# Mutations in a minibinder designed against holo-[acyl-carrier-protein] synthase

The target was holo-[acyl-carrier-protein] synthase from Bacillota.

Target sequence: MKGIGTDIIEIKRIKQLNHRERFIHKLLSEEEFRLYQSFQHEKRQNEFLAGRWAAKEALYKALGSYCDGKSYKDFSIMNDERGKPYLLSPMLENVHISISHCENYAVAFVIWA

Starting binder sequence: NEVLEEAARVVRRGLSFRQAARRLARSLPSGDYSEDDLETVEVALDVLGDDELLERFERMRRQ

A model of the two together, with the target as the first chain:
Amino acid sequence: MKGIGTDIIEIKRIKQLNHRERFIHKLLSEEEFRLYQSFQHEKRQNEFLAGRWAAKEALYKALGSYCDGKSYKDFSIMNDERGKPYLLSPMLENVHISISHCENYAVAFVIWA
Amino acid sequence: NEVLEEAARVVRRGLSFRQAARRLARSLPSGDYSEDDLETVEVALDVLGDDELLERFERMRRQ
């Protein structure tokens, strides 16, 4: 196992942003932004943002120095047909991502096997 | 720079964008920090709700 990372994010912090658009632009890749825009309800959008934020923090922890010089938006986390998150870009073998939400929190785990 | 140091400490202690704060902290002695890192720390301060420090940080960057 090359690395492991986890992070937890309070969803209310997304609702309380002074500069929501700036946050979104800093966090999401182009592919992820299109997915974000597809959600009809703000609650789902906030869950998505919190989940991607937690996942990208977890990615930084798990991938270590591989992330040197990379921005959050350089990582594209998408979902397969069953809704399972995976790292689309950059292409790395054996990176596994799990994201969960409850009413108030999003949590992510990343393993680099 | 006192504002950069305080920002790095605040973000690092929070649960938000901690890796950006670590990168900023490592670059402070040399002064070789990127605009991307500064912008990420700015966003992190927003997320943490430290509005006074965010305004000081934004003011510093405008100079």
């Amino acid at each position: 196992m090359k690395g492991i990372g986890t992070d937890i994010i309070e969803i209310k912090r997304i609702k309380q942003l002074n500069h929501r658009e700036r946050f979104i632009h800093k966090l999401l890749s182009e592919e992820e932004f299109r997915l974000y825009q597809s959600f009809q309800h703000e609650k789902r959008q906030n869950e998505f943002l919190a989940g991607r934020w937690a996942a990208k923090e977890a990615l930084y922890k798990a991938l270590g120095s591989y992330c040197d010089g990379k921005s959050y938006k350089d990582f594209s986390i998408m979902n397969d047909e069953r809704g399972k998150p995976y790292l689309l870009s950059p292409m790395l073998e054996n990176v596994h991502i799990s994201i969960s939400h409850c009413e108030n929190y999003a949590v992510a785990f990343v393993i680099w096997a | 720079n006192e504002v950069l140091e305080e920002a790095a400490r605040v973000v690092r202690r929070g649960l938000s964008f901690r890796q950006a704060a670590r990168r900023l902290a490592r670059s402070l002695p040399s002064g070789d920090y990127s605009e991307d890192d500064l912008e990420t720390v700015e966003v992190a301060l927003d997320v943490l709700g430290d509005d006074e420090l965010l305004e000081r940080f934004e003011r510093m960057r405008r100079q």

All structures described here, and all gains, losses and ties in binding, were computed rather than measured.

1. The first mutation, D51E, lengthened an aspartate in binder helix 4 that hydrogen-bonded to target Asn18. Following D51E, the target was predicted to be bound about as well as by the starting design, which remained the running best. Glu51 kept the hydrogen bond, suggesting that either acid could reach Asn18, while binder Val47 lost contact with target Leu17.

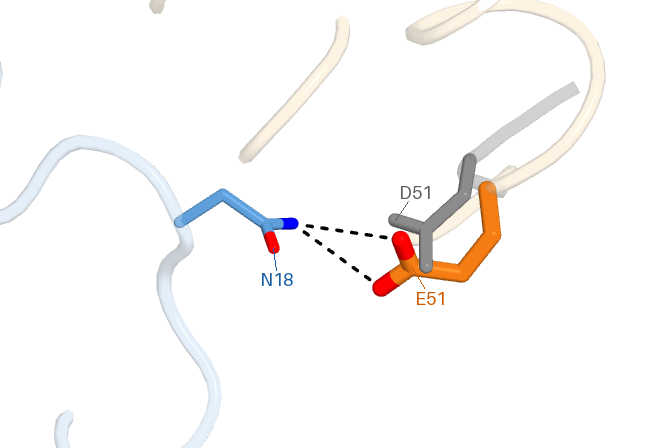
D51E beside target Asn18, with the old side chain in gray, the new one in orange and target residues in blue. The close-ups each come from a single predicted structure, whose polar contacts are dashed; the text follows the consensus of the predictions, so the two can differ.

2. R23V+E58L made two charged binder residues hydrophobic: Arg23 in helix 2 grazed target Tyr60 and Lys70, and Glu58 in helix 4 formed a salt bridge with target Arg22. Compared with the running best, the variant's predicted binding was judged worse. No reliable pose emerged. Losing the salt bridge may have contributed, but neither mutation was tested alone.

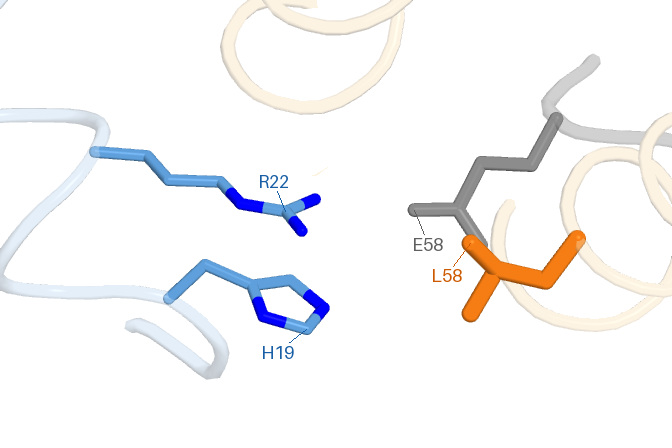
E58L with target His19 and Arg22.

3. Q19L+V43W+V47D+E58H altered four contact residues. Gln19 lay against target Tyr60, and Glu58 paired with target Arg22. In helix 3, Val43 touched target Arg22, Phe23 and Lys26, and Val47 touched target Leu17, Phe23 and Trp53. Computed affinity went down, and the complex could not be modelled with confidence. Placing a carboxylate among hydrophobic side chains and crowding position 43 were both plausible costs.

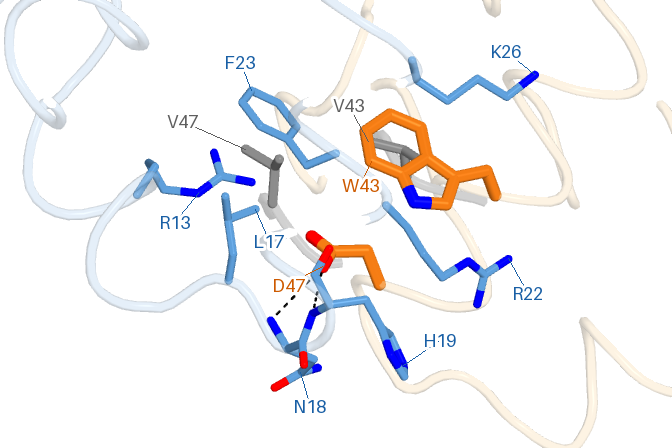
V43W and V47D near target Leu17, Arg22, Phe23 and Lys26.

4. L15F+S16G+Q19Y+A44G mainly changed helix 2, where Leu15 brushed target Asp7, Ser16 rested on target Trp53 and Gln19 on target Tyr60; Ala44 in helix 3 had no stable target contact. Following these mutations, the target was predicted to be bound better, and the variant became the running best. Phe15 packed against target Glu57 and Tyr60, the Gly16 backbone hydrogen-bonded to target Tyr72, and Tyr19 touched target Tyr60 and hydrogen-bonded to Asp68. Gly44 added no contact. The rings probably covered more surface, although no single mutation could be credited.

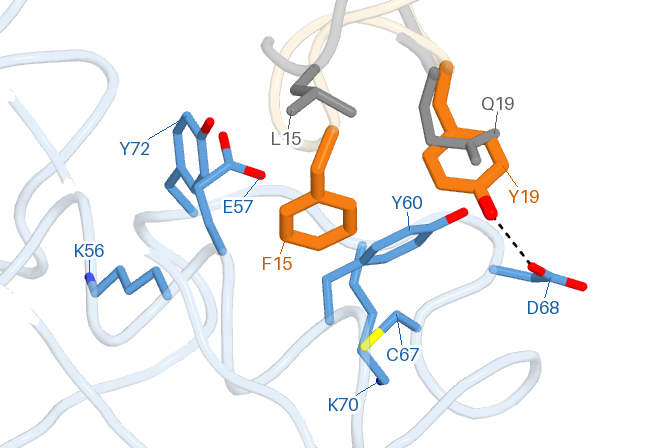
L15F and Q19Y near target Glu57, Tyr60 and Asp68, with the old binder laid onto the new pose.

5. E39D shortened a helix 3 glutamate that formed a salt bridge with target Lys26. Set against the running best, its modelled binding was judged worse. Asp39 nevertheless paired with both target Arg22 and Lys26 and packed against the latter, so the contacts did not explain the decline.

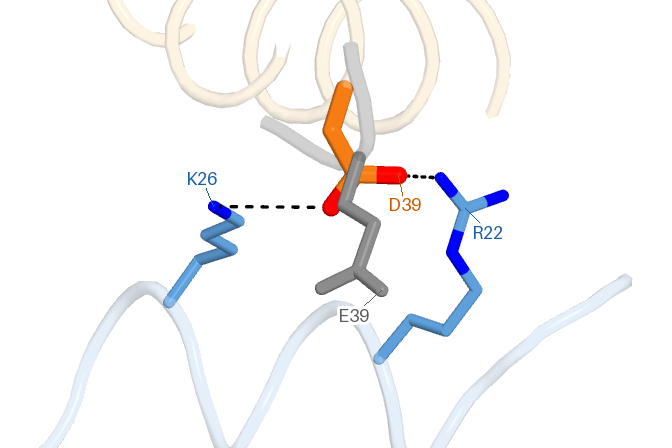
E39D with target Arg22 and Lys26.

6. R13D+F15L+Y19Q+S27A changed binder Arg13 and Ser27, neither in steady contact with the target, and removed the rings of Phe15 (on target Glu57 and Tyr60) and Tyr19 (on target Tyr60 and Asp68). Predicted affinity fell. Leu15 only skimmed target Asp7, Ile8, Ile9 and Trp53, while Gln19 kept Tyr60 but lost Asp68. Reduced aromatic packing was a possible cause, though the four effects were not separated.

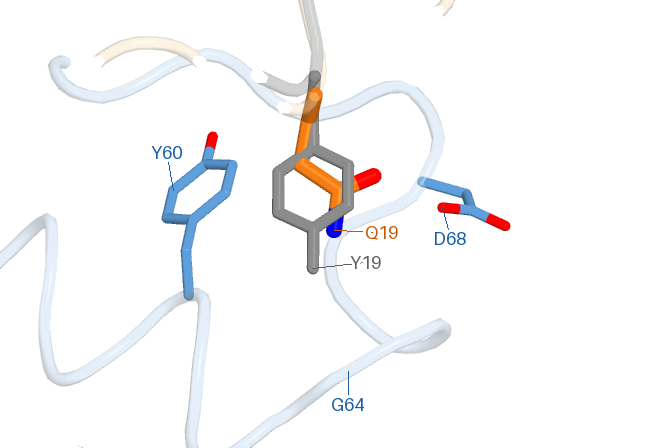
Y19Q near target Tyr60, Gly64 and Asp68, with the old binder laid onto the new pose.

7. L54N put a polar amide in place of a helix 4 leucine that leaned on target Asn18. With this mutation, the target was expected to be bound less well than by the running best. Asn54 made no lasting target contact. Binder Phe17 gained contact with target Lys26, and Tyr19 with target Ser71 and Tyr72, but these apparently did not compensate for the leucine's packing.

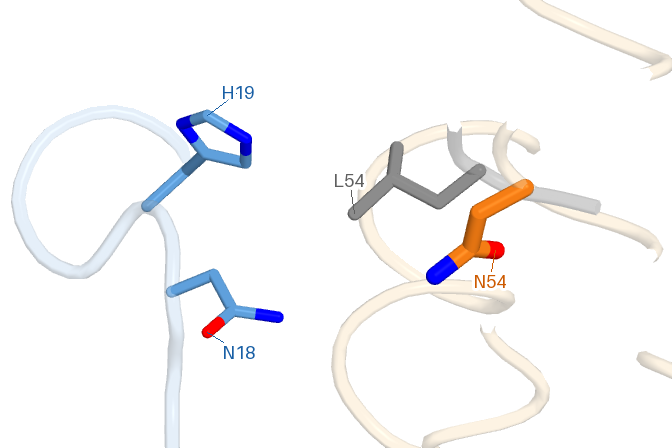
L54N with target Asn18 and His19.

8. G16V+V43W enlarged Gly16, whose backbone bonded to target Tyr72, and Val43, which sat against target Arg22, Phe23 and Lys26. The variant's predicted binding was judged far worse than that of the running best. No dependable pose was obtained. Either larger side chain might have prevented the binder from approaching closely.

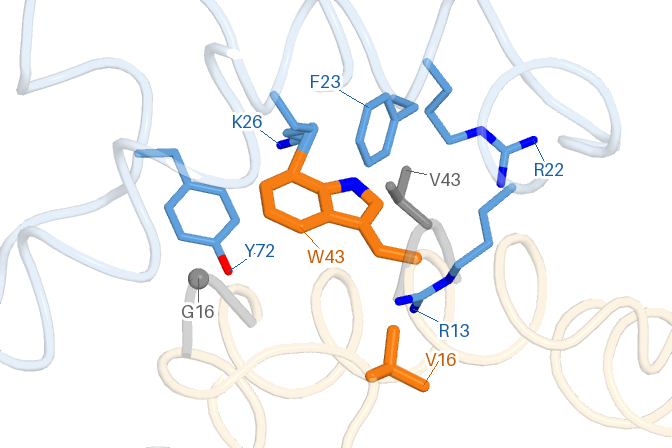
V43W and G16V near target Arg22, Phe23, Lys26 and Tyr72.

9. Y19Q+V47I removed the tyrosine contacting target Tyr60 and Asp68 and added one carbon to Val47, which touched target Leu17, Phe23 and Trp53 and made a backbone hydrogen bond to target Arg13. Computed affinity rose sharply, giving a new running best. Gln19 now lay against target Gly69, while Ile47 kept the valine's contacts and also packed against Arg13. Fuller occupation of this hydrophobic patch was a likely contribution, but V47I was not tested alone.

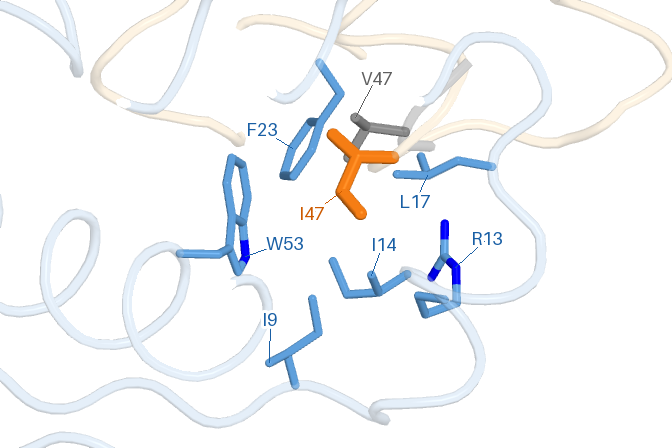
V47I among target Ile9, Arg13, Ile14, Leu17, Phe23 and Trp53.

10. I47A trimmed the isoleucine touching target Arg13, Leu17, Phe23 and Trp53 to a methyl group. Following I47A, the target was predicted to be bound far more weakly than by the running best. Ala47 reached only Phe23 and Trp53. Binder Phe17 and Leu48 both lost target Trp53, although Phe17 gained target Phe23. Alanine probably left the patch underfilled and unsettled the neighbouring packing.

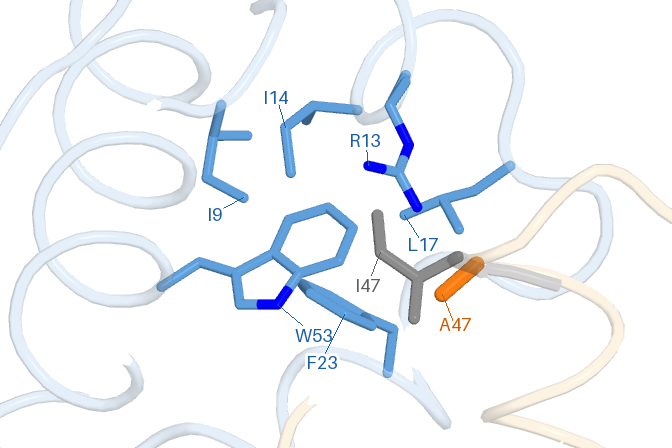
I47A near target Arg13, Leu17, Phe23 and Trp53.

11. F17W+L54Q enlarged Phe17, which contacted target Trp53 and Tyr72, and replaced Leu54 beside target Asn18. Against the running best, modelled binding was judged far worse. Trp17 touched target Phe23, Lys26 and Tyr72 but not Trp53, and Gln54 hydrogen-bonded to Asn18. Binder Glu39 and Glu42 lost contacts with target Arg22 and His19, respectively. The larger ring may have disturbed the fit, or the leucine may again have been missed.

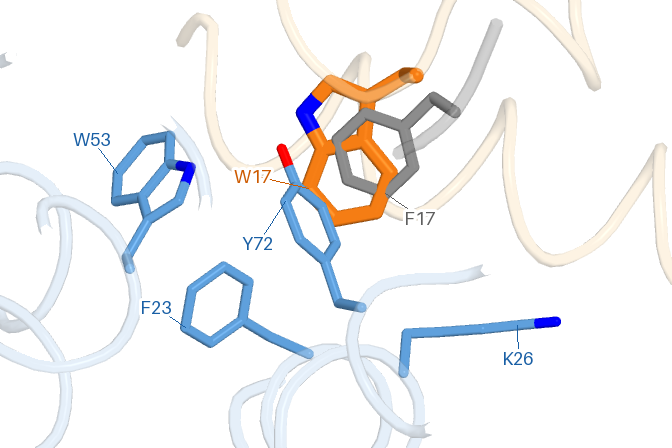
F17W with target Phe23, Lys26, Trp53 and Tyr72.

12. E39P+I47Y replaced Glu39, then salt-bridged to target Arg22 and Lys26, and Ile47, seated against target Arg13, Leu17, Phe23 and Trp53. Predicted affinity dropped steeply, and the binder could not be placed reliably. Proline, which lacks a backbone amide hydrogen, may have distorted helix 3, and tyrosine may have been too large for the patch.

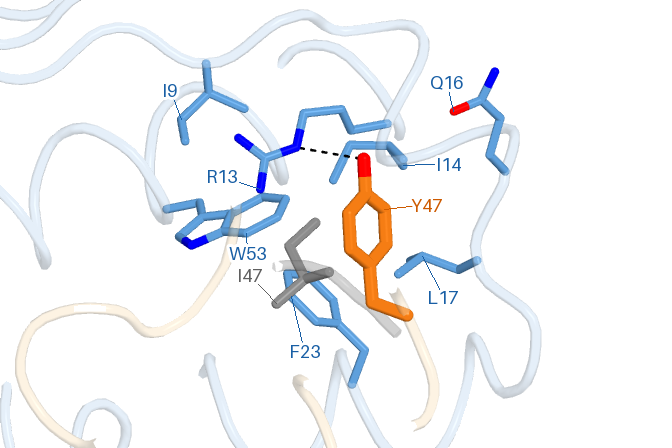
I47Y near target Arg13, Gln16, Leu17, Phe23 and Trp53.

13. D46N+L48D changed both neighbours of Ile47. Asp46 touched target Leu17 and hydrogen-bonded to target Asn18 and the backbone of Asn18 and His19; Leu48 rested on target Trp53. With both mutations, the target was expected to be bound far less well, and the pose was uncertain. Asparagine probably suited the loop's backbone amides less than a carboxylate did, and a charge beside Trp53 could have been costly to desolvate.

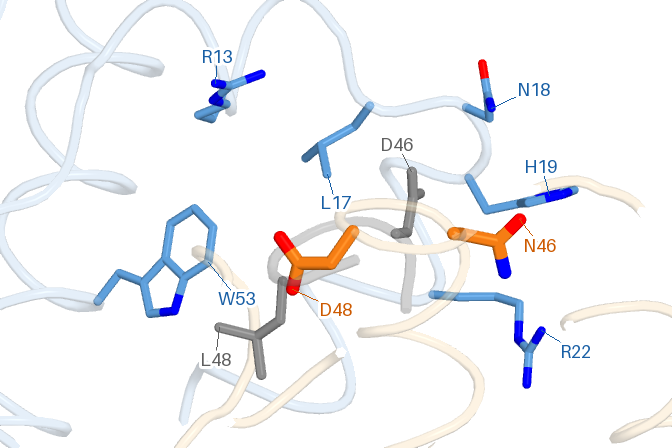
D46N and L48D near target Leu17, Asn18, His19 and Trp53.

14. G14K added a long, positive side chain to a binder loop glycine that only brushed target Glu57 and Tyr72. The variant's predicted binding was judged better, and it became the running best. Lys14 formed a salt bridge with target Asp7 and lay along target Trp53 and Glu57, probably supplying both complementary charge and packing. Binder Gly16 switched its backbone hydrogen bond from target Tyr72 to Glu57, Ile47 gained target Ile14, and Phe17 lost target Trp53.

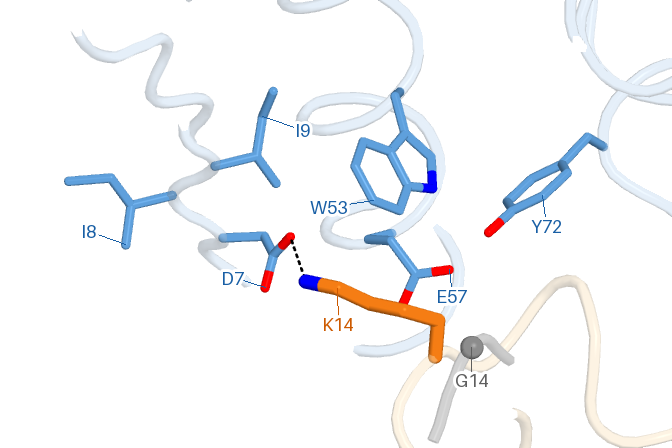
G14K near target Asp7, Trp53, Glu57 and Tyr72.

15. K14H exchanged the lysine contacting target Asp7, Trp53 and Glu57 for histidine. Computed affinity declined relative to the running best. His14 retained only the Glu57 contact, presumably because a shorter, mostly neutral side chain could not sustain the salt bridge to Asp7.

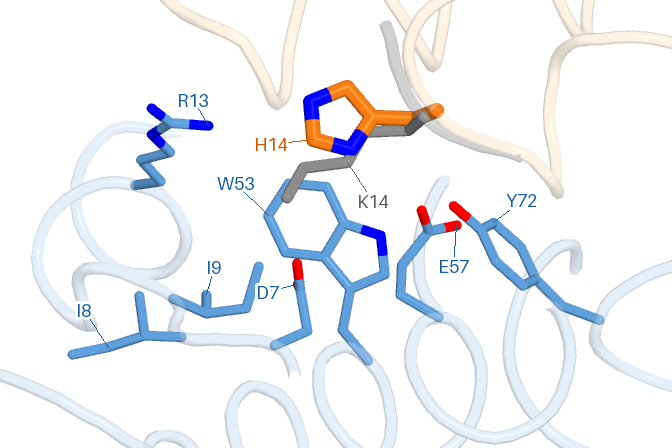
K14H near target Asp7, Trp53 and Glu57.

16. F15G+G16S+L24A+E39D altered Phe15 and Gly16, which both made backbone hydrogen bonds to target Glu57; Phe15 also packed against target Glu57, Tyr60 and Lys61. Leu24 had no steady target contact, and Glu39 now only grazed target Lys26. Following these mutations, the target was predicted to be bound far more weakly, with no trustworthy pose. Losing the ring, or destabilising helix 2, could have contributed.

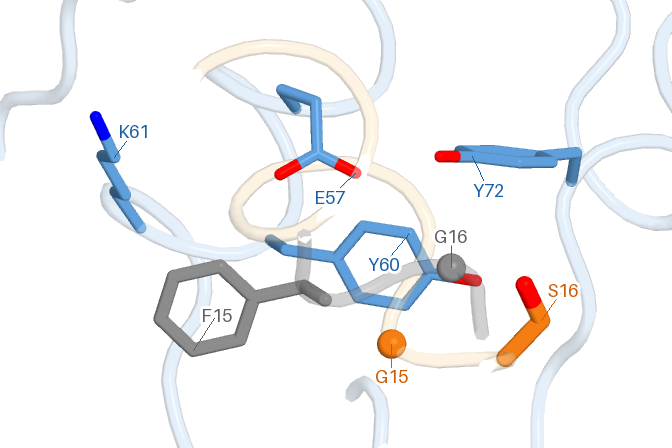
F15G and G16S near target Glu57, Tyr60, Lys61 and Tyr72, with the variant laid onto the earlier design's pose.

17. F17L+D51Q replaced Phe17, which rested on target Tyr72, and Asp51, which hydrogen-bonded to target Asn18. Compared with the running best, predicted binding was judged worse. Both new residues kept those contacts, while binder Phe15 lost its packing against target Glu57 and Glu39 gained packing against target Lys26. These small shifts offered no clear explanation.

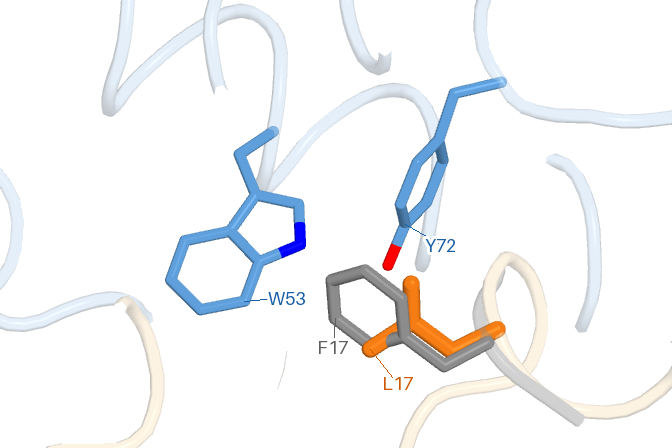
F17L with target Trp53 and Tyr72.

18. I47W placed an indole where Ile47 contacted target Arg13, Ile14, Leu17, Phe23 and Trp53. Modelled affinity fell far below that of the running best. Trp47 made a backbone hydrogen bond to Arg13 but packed only against Phe23 and Trp53. Binder Asp51 lost its bond to target Asn18, although Glu39 regained salt bridges to target Arg22 and Lys26. The broad, rigid ring probably fitted the patch poorly.

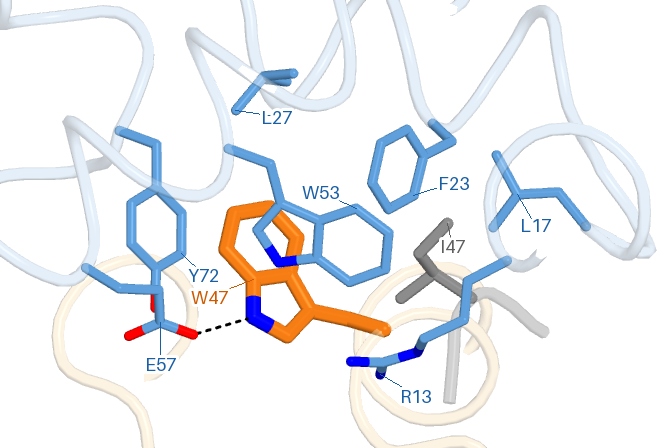
I47W near target Arg13, Leu17, Phe23 and Trp53.

19. F15K substituted lysine for the ring lying against target Glu57, Tyr60 and Lys61. Following F15K, the target was predicted to be bound far worse than by the running best. No reliable complex was modelled, but lost aromatic packing, perhaps with repulsion from target Lys61, was a reasonable explanation.

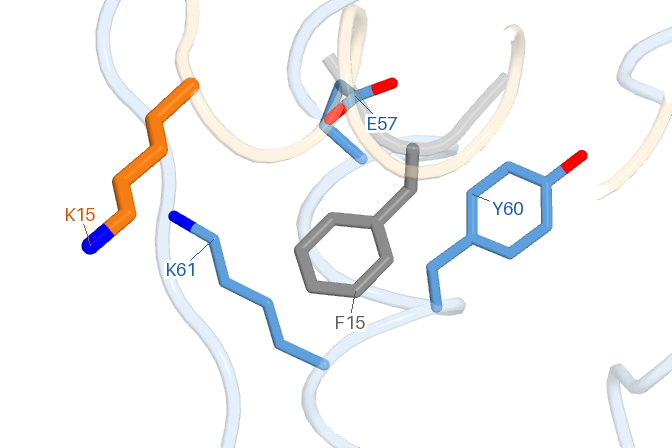
F15K near target Glu57, Tyr60 and Lys61, with the variant laid onto the earlier design's pose.

The best design overall came from trial 14 and differed from the start by G14K+L15F+S16G+A44G+V47I. It was predicted to bind far better than the starting design, and its interface was modelled with confidence.

Final binder sequence: NEVLEEAARVVRRKFGFRQAARRLARSLPSGDYSEDDLETVEVGLDILGDDELLERFERMRRQ

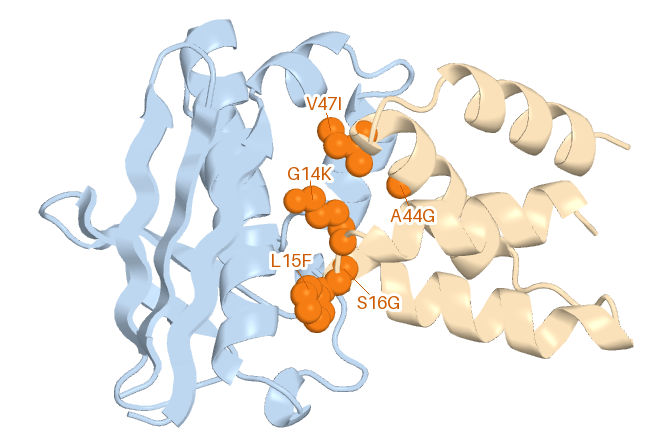
The final complex, with the target in pale blue, the binder in pale orange and side chains that differ from the start as orange spheres.

The predictions favored a medium-sized, branched hydrophobic residue at binder position 47, where isoleucine met target Arg13, Ile14, Leu17, Phe23 and Trp53. They also favored lysine at position 14, reaching target Asp7, phenylalanine at 15, against target Glu57, Tyr60 and Lys61, and leucine at 54, beside target Asn18. Binder Gly16, Phe17, Val43, Leu48 and the loop-binding Asp46 appeared worth keeping, although they were changed only alongside other residues. Binder Asp36 and Glu42 paired with target Lys26 and Arg22, respectively, but were never varied, and position 51 accepted either acid.

The changes to avoid, on these predictions, were above all a very small or bulky aromatic residue at position 47 and lysine at 15, followed by histidine at 14, asparagine at 54 and aspartate at 39. Combined mutations also argued, less directly, against tryptophan at 43, proline in helix 3 and acidic side chains at 47 or 48, next to target Trp53.